User: An isoleucine on a helix of the bacterial GTPase ArgK lies among the hydrophobic side chains of a 64-residue minibinder. What does the interface around it look like?

Target: MPVSSELIEKLRSSDKKTLAKVLTKVENEEEGSEEILKEIFKFTGNAHRIGITGPPGAGKSTLTNNLIKLMTEKGFKVGVIAVDPTSPFTGGALLGDRIRMQDSGMLENVFIRSMATRGSLGGLCKNVVEACDVLDASGKDFILIETVGVGQSELDIAQTADTTIVVLVPESGDSVQAMKAGLMEIADIFVLNKSDREGADAVAATIKNIIHLKPPSKDGWVINVIKTTGSQNKGTDLLFDEIISHKNHLRESGFLKEKRKEHLKNKIVDLVSGKLEVNFWNEKRKEDLKKNLNDMLERKNDPYSYTETLLSR

Starting binder: MSFREFLRDRRRRRRFLRQLRALRREARRLSGPGRELALFILDMYADYARRARRSRRRRYFDDI

This is the structural model for those sequences.
Amino acid sequence: MPVSSELIEKLRSSDKKTLAKVLTKVENEEEGSEEILKEIFKFTGNAHRIGITGPPGAGKSTLTNNLIKLMTEKGFKVGVIAVDPTSPFTGGALLGDRIRMQDSGMLENVFIRSMATRGSLGGLCKNVVEACDVLDASGKDFILIETVGVGQSELDIAQTADTTIVVLVPESGDSVQAMKAGLMEIADIFVLNKSDREGADAVAATIKNIIHLKPPSKDGWVINVIKTTGSQNKGTDLLFDEIISHKNHLRESGFLKEKRKEHLKNKIVDLVSGKLEVNFWNEKRKEDLKKNLNDMLERKNDPYSYTETLLSR
Amino acid sequence: MSFREFLRDRRRRRRFLRQLRALRREARRLSGPGRELALFILDMYADYARRARRSRRRRYFDDI
């Protein structure tokens, strides 16, 4: 079904009703969503995509809220996707709970969407990447992607973000133990949040010394540790300056293009894999599987032999 | 040169591990709850370096 030019014009002007409608279609994979994604792709590539990740309890949402306020105060248009593995919910309550803004003009520059990972465990879902394309095409300057769970979503954010921020906190116990080893490898910027605590300066210096034992990265970027106290909105301006420095570095070094090529490769591989899976599991093959499960439970056949038979047809 | 390639050289890997051990001794003297974070990061990098001598399986699309 063809996509109306009226819909595209409203989307590109950041009409909030149209954004919400299109994002719902994309999240639900409704009829027509792929045609919209095809039509808008030529308008993407302009927003800087920022991933905000880290262990539970690090203060990611407070830091994200502080960044949103700072960016909108500077006149930037900001899209936000909060990836919530525990519950989906629709829009408005999330904004009201996270951000209090007195200036209605600033609120017009922010769009926040929560996206569920229901039924998709251990990874940043396809629909989050597509939602970023929608926000990008709508004219956002920045897109913030916040992860709050454990599992693959924390690490997968680097597969779509231009800048990945890993938020750390100088705490002991369960939050440290919940850290994935790979978080330290995906960061372009580290934030040591809650830096008003005893010894935080020395901890930040120690982390920086560890990071700088590594050889320089291919793009020549030197990873920094930015100290913040999110509850007091301290250090957010320094974090924003570091984000801009990284953005400029990627553009001047030419590595933004290389990074975005890798993101496209991953997207295409995922799209092909998904389409092949859907095409393979037609109703006939689903019914065949259903009829053969009991034989395998009774060890009259094995899943490896069954799979070979299924593929050889 | 990537960090993984850097660590495949035995001499570089051993030097990196010695430097981490020195930083670990300093981190043990940190005060406050951030000490545990610093020690975790040090142990993570040490573990990564010890594993780096193993061949990594090539991803199907690494050559694109």

Advisor: That residue is the target's I210, which meets binder residues L23, I41, L42 and Y45. Binder helix 1 rests on target K214 and P215, helix 2 covers L213, helix 3 runs from P170 to M184, and the tail reaches K265 and V269. Throughout, residues numbered above 64 belong to the target.

All structures and effects on binding here are computed predictions, not measurements. Each mutant is compared with the template, meaning the best design so far.

User: What happens to binding in the M1H+Q19Y+E36K mutant?

Advisor: It likely drops sharply, so the template stays. In the starting binder, M1 grazes target P216, Q19 lies against L213, and E36 touches S172 and hydrogen bonds to the G173 backbone. The mutant cannot be placed reliably, so neither the charge reversal nor either new ring can be singled out.

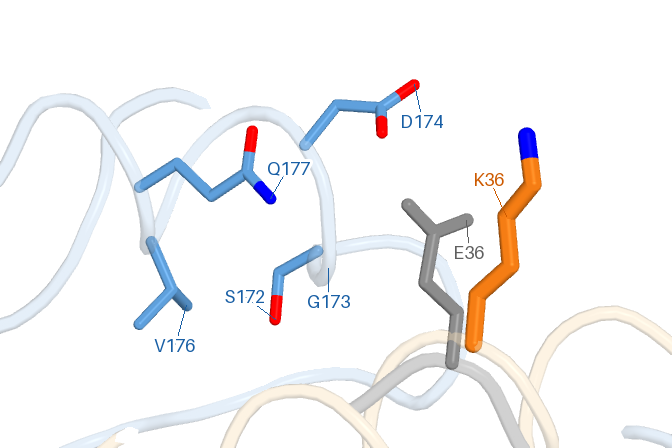
E36K is shown with the old side chain gray, the new one orange, and target residues including S172 and G173 blue. Each close-up shows one of several predicted models, with close polar atoms joined by dashes; the text follows the consensus of the predictions, so the two can differ.

User: How is the thermodynamic favourability of binding affected by F3R+Q19E?

Advisor: It is predicted to fall a long way. Binder F3 normally lies on target K214 and P215, and Q19 on L213, but no dependable pose emerges for the mutant. Both mutations put charge against largely hydrocarbon surfaces, which may be the trouble.

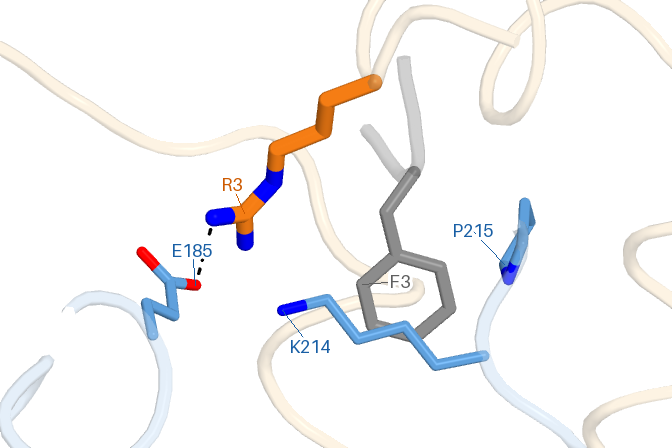
F3R is shown beside target E185, K214 and P215.

User: Predict the consequence of F3W+A38S+I64L for target engagement.

Advisor: Probably stronger engagement, and this becomes the template. Binder W3 keeps target K214, trades P215 for M184, E185 and I211, and hydrogen bonds to the M184 backbone, which a phenylalanine ring cannot do. S38 hydrogen bonds to T206, which alanine only brushes, while L64 stays on K265.

The whole binder also shifts, with L20 moving from L213 to I210 and the M1 backbone bonding to K214. The new hydrogen bonds plausibly help, but no single mutation can take the credit.

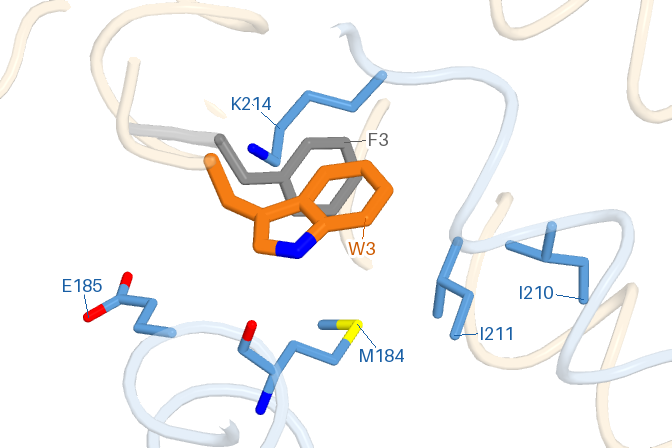
F3W is shown near target M184, E185, I211 and K214, with the old binder laid onto the new pose.

User: If we make S2Y+L42V, do we lose affinity?

Advisor: Yes, predicted affinity falls. Binder L42 sits against target T206 and I210, which the shorter valine hardly reaches. Position 2 merely swaps a glancing contact with K214 for one with E185, so the lost leucine packing seems the likelier cause.

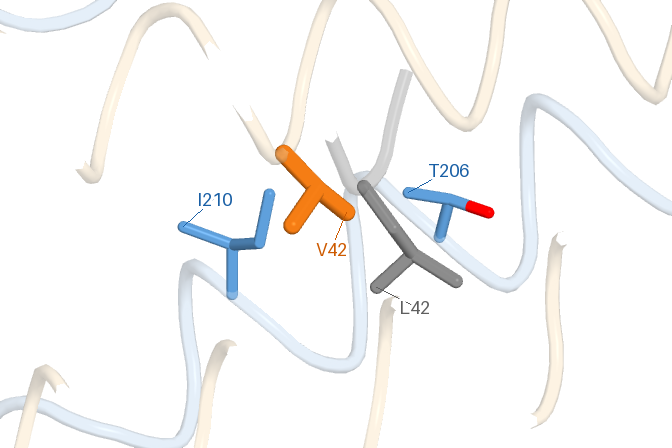
L42V is shown facing target T206 and I210.

User: Is the R4L mutant worse at binding the target than the template?

Advisor: No, it is predicted to be equivalent, and R4 stays. The arginine forms a salt bridge with target E185, which leucine only skims, while W3 gains contact with I210. Either the bridge contributes little or the new packing offsets its loss.

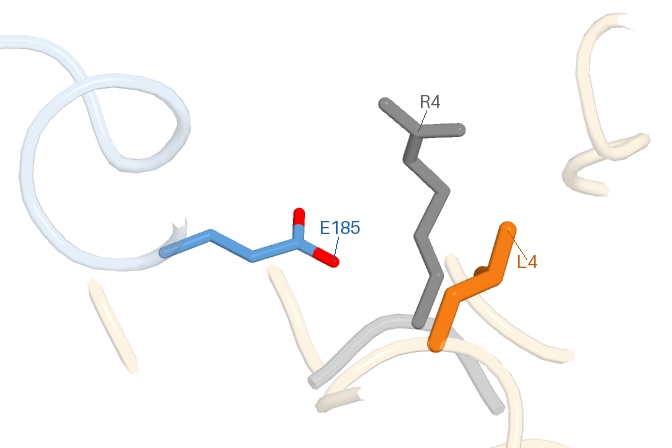
R4L is shown next to target E185.

User: Would the binder bind better or worse after F6I?

Advisor: Worse, according to the prediction. Isoleucine still meets target K214 and P215, but binder R4 loses its salt bridge to E185 and L20 leaves I210. A side chain branched close to the backbone may seat helix 1 differently.

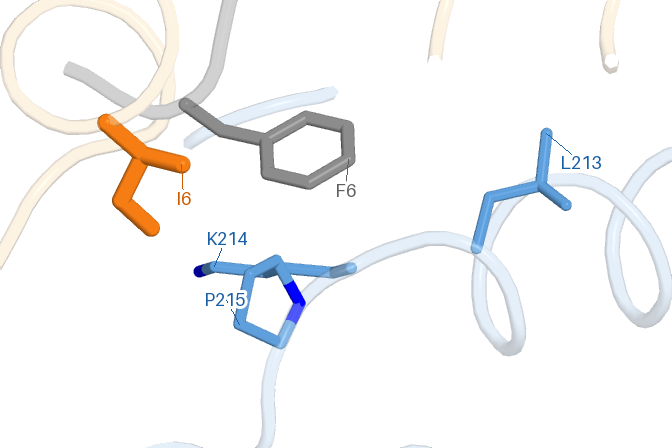
F6I is shown with target L213, K214 and P215.

User: What happens to binding with I41P+Y45F+Y48F?

Advisor: It likely stays put, and so does the template. Binder P41 retains target I207 and adds T206, and F45 covers M184 and I210 as tyrosine does. F48 gives up the hydrogen bond to E185 and the contact with A181, yet lies against M184 and E185. Neither hydroxyl seems essential in this combination. Proline usually strains a helix, and the contacts do not explain why it is tolerated.

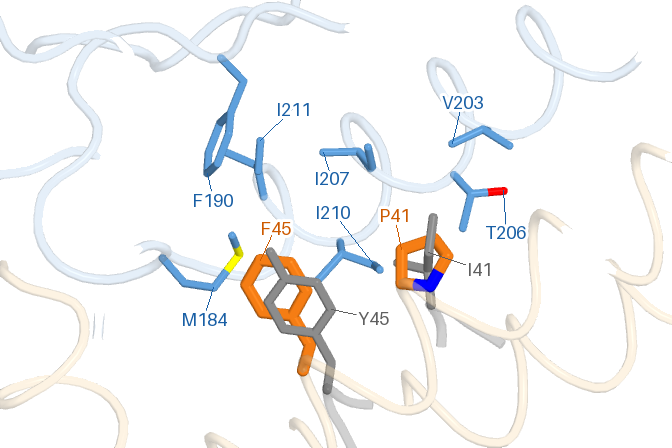
Y45F and I41P are shown among target M184, T206, I207 and I210.

User: How does Q19G+G34A affect the thermodynamic favourability of binding?

Advisor: It is expected to rise, and both mutations join the template. Binder A34 settles against target G199, which glycine scarcely reaches. G19 largely lets go of L213, but L20 picks that residue up, and F40 gains M179. Alanine may fill a small gap and steady helix 3, although its effect is not separated from that of G19.

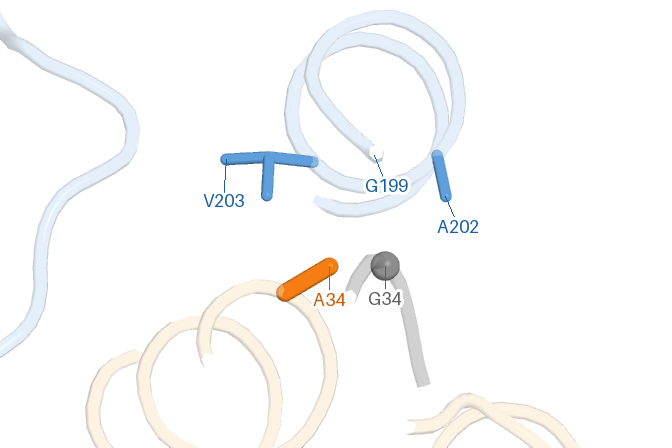
G34A is shown near target G199, A202 and V203.

User: What consequence do you predict for target engagement from R59Q+L64M?

Advisor: Probably no change, so neither is kept. Binder position 59 loses its faint contact with target Q159, and position 64 leaves K265 to graze L155. These tail side chains appear to contribute little.

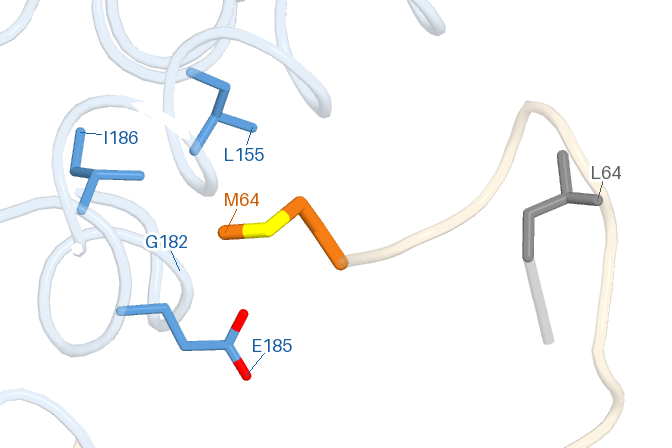
L64M is shown near target L155, G182, E185 and I186, with the old binder laid onto the new pose.

User: Do we lose affinity if we make Y45M?

Advisor: No, the prediction is a gain, and M45 enters the template. Tyrosine lies on target M184 and I210, whereas methionine lies on A181 and M184. Binder I41 now reaches M179 and I210, although F16 loses I210 and F40 loses M179. A slimmer, flexible hydrophobic side chain may let helix 3 fit more snugly than a ring does.

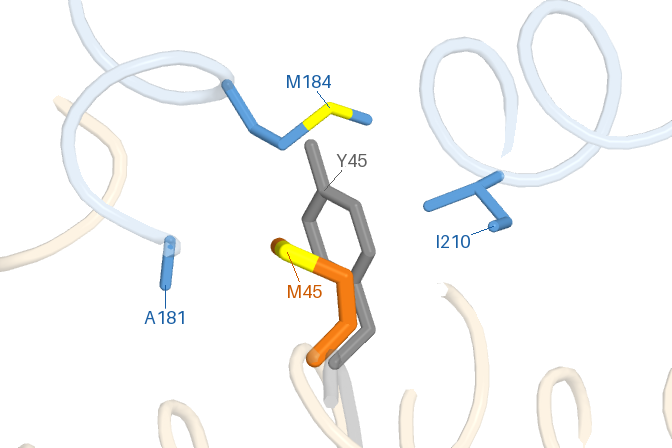
Y45M is shown with target A181, M184 and I210.

User: Is the L20I mutant a worse binder than the template?

Advisor: No, it is modelled as about equal, so L20 remains. Leucine spans target I210 and L213, while isoleucine holds only L213, which binder L23 releases. W3 and M45 both gain I210, perhaps compensating.

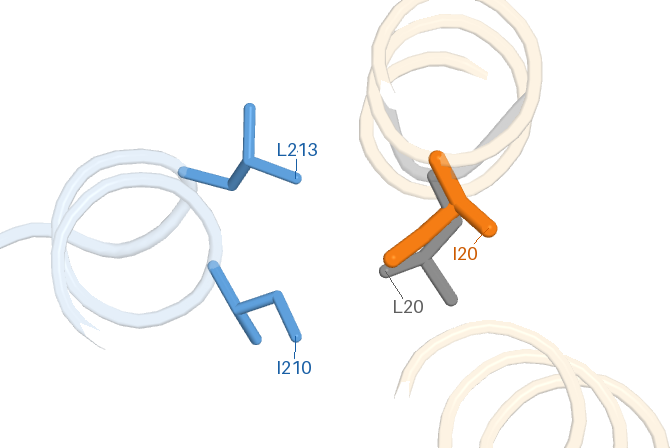
L20I is shown against target I210 and L213.

User: Would binding be better or worse after F61Y?

Advisor: Neither, it is expected to be similar, and F61 stays. Either ring rests on target V269. The backbone hydrogen bond to K265 passes from binder position 61 to L64, and the added hydroxyl finds no evident partner.

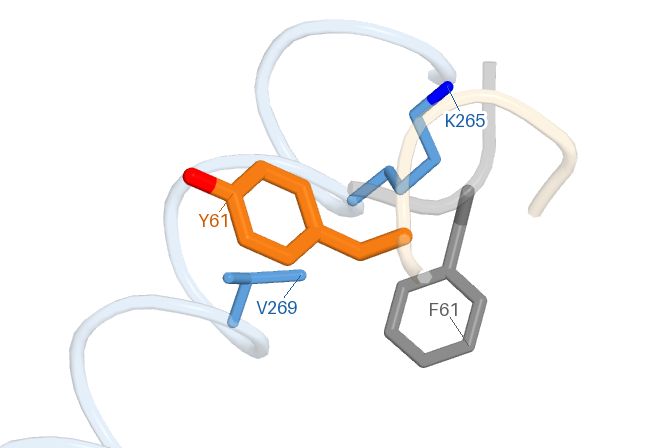
F61Y is shown beside target K265 and V269.

User: What happens to binding in the F6M+L30Y+L37E mutant?

Advisor: It likely goes down. Binder M6 keeps target K214 and P215, and Y30 keeps A202. L37 occupies a nonpolar patch formed by P170, V176 and V203, whereas glutamate loses V176, adds E171 and S172, and hydrogen bonds to the S172 backbone. Further along, I41 loses I210, and M44 loses K180 and A181. The new charge is a suspect, but this mutant alone cannot establish that.

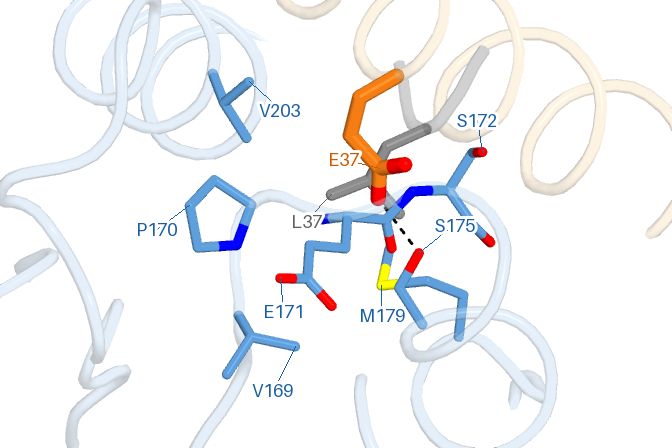
L37E is shown among target P170, E171, S172 and V203.

User: How is the favourability of binding affected by L37E+F61Y?

Advisor: It is computed to go down. Binder Y61 stays on target V269, and since F61Y alone is neutral, L37E is the probable cause. Glutamate again exchanges V176 for E171 and S172, while binder E36 loses its own hydrogen bond to S172. The bond E37 makes to that residue's backbone may not repay the cost of stripping water from a carboxylate near acidic E171.

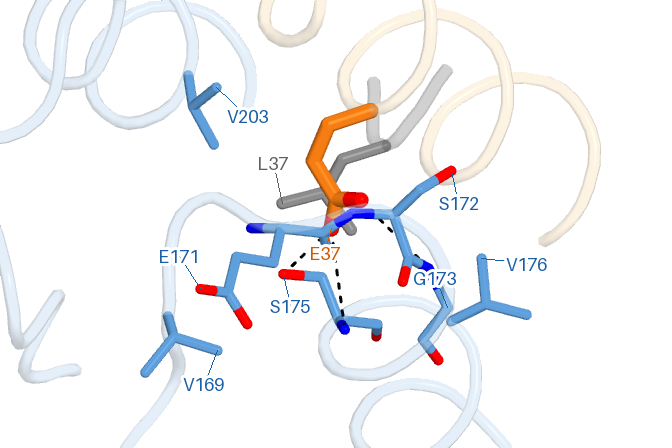
L37E is shown with target E171, S172, V176 and V203.

User: Predict what F6M+L20I does to target engagement.

Advisor: Probably nothing appreciable, and the template stands. Binder M6 preserves the contacts with target K214 and P215, while I20 again drops I210 as W3 gains it. I41 loses I207 and F61 its bond to K265, without evident cost. Position 6 apparently needs no ring, and flexible methionine may adapt where isoleucine cannot.

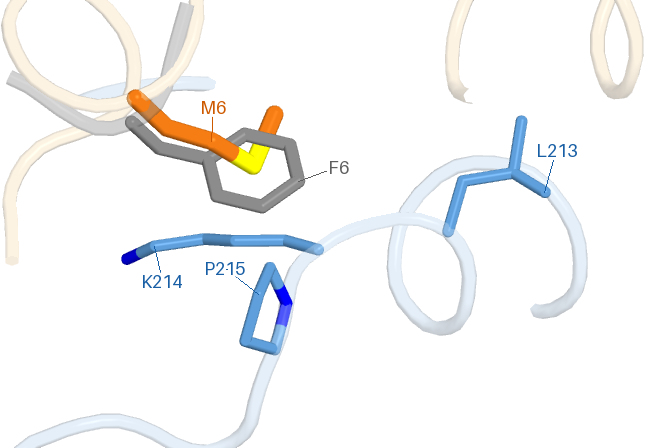
F6M is shown near target L213, K214 and P215.

User: If we make L37E+D47E, is affinity lost?

Advisor: Yes, it is predicted to fall. Binder position 47 has no lasting contact with the target as either acid. E37 once more abandons V176 and bonds to the S172 backbone, while I41 loses I210 and M45 loses A181. Every mutant carrying L37E fares worse, which suggests that this patch prefers a hydrophobic partner.

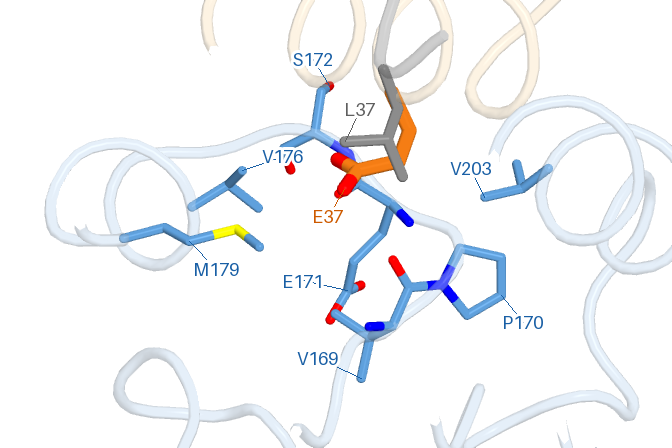
L37E is shown facing target P170, S172, V176 and V203.

User: Does F6D+F16W+D62K bind the target less well than the template?

Advisor: Yes, it is predicted to be worse. Binder D6 keeps target K214 but loses P215, W16 adds K214 to the existing L213 contact, and K62 loses the aspartate's light touch on K265. W3 gains M184 and a backbone hydrogen bond to E185 but leaves I211, while L20 loses I210 and I41 loses I207. Thinner hydrophobic packing could explain the result, though the mutations cannot be judged separately.

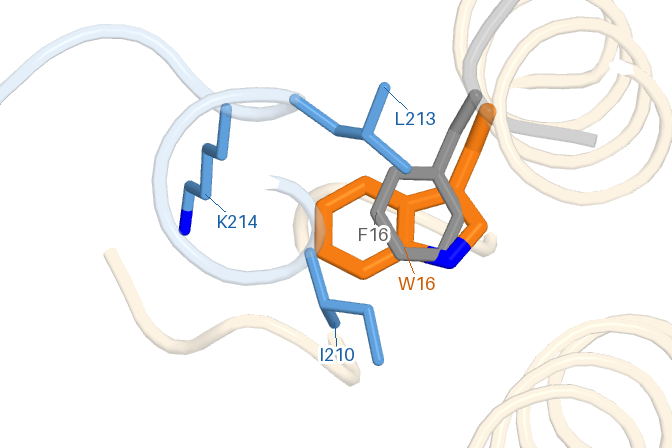
F16W is shown beside target I210, L213 and K214.

User: Which design comes out best overall?

Advisor: The template carrying F3W+Q19G+G34A+A38S+Y45M+I64L. It is predicted to bind far better than the starting design, and its interface is modelled with confidence.

Final binder: MSWREFLRDRRRRRRFLRGLRALRREARRLSGPARELSLFILDMMADYARRARRSRRRRYFDDL

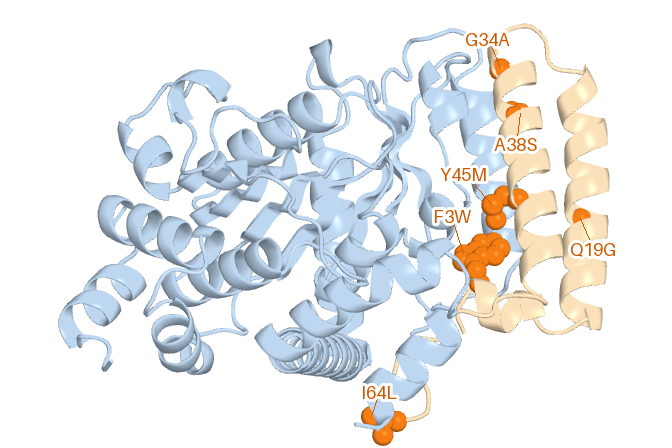
The final complex is shown with the target pale blue, the binder pale orange, and side chains that differ from the start as orange spheres.

User: What does this target want from a binder?

Advisor: The predictions favour a broad hydrophobic face with well-placed hydrogen bonds. On binder helix 3, that means leucine at 37 for target P170, V176 and V203, I41 and L42 around I210, and flexible methionine at 45 against A181 and M184. Small residues suit the close approaches, with A34 at G199 and S38 bonding to T206, although both are supported only in combination with other mutations.

On helix 1, they favour tryptophan at 3, with the same caveat, linking the target's M184 backbone to I211 and K214, and phenylalanine or methionine at 6 over K214 and P215. On helix 2, nonpolar F16, L20 and L23 cover the ridge from N209 to L213. The R4 salt bridge, the Y48 hydroxyl and the tail side chains appear more negotiable.

The clearest thing to avoid is glutamate at 37, followed by isoleucine at 6. Less directly, the predictions also argue against charged residues at 3 or 6 and against shortening the leucine at 42.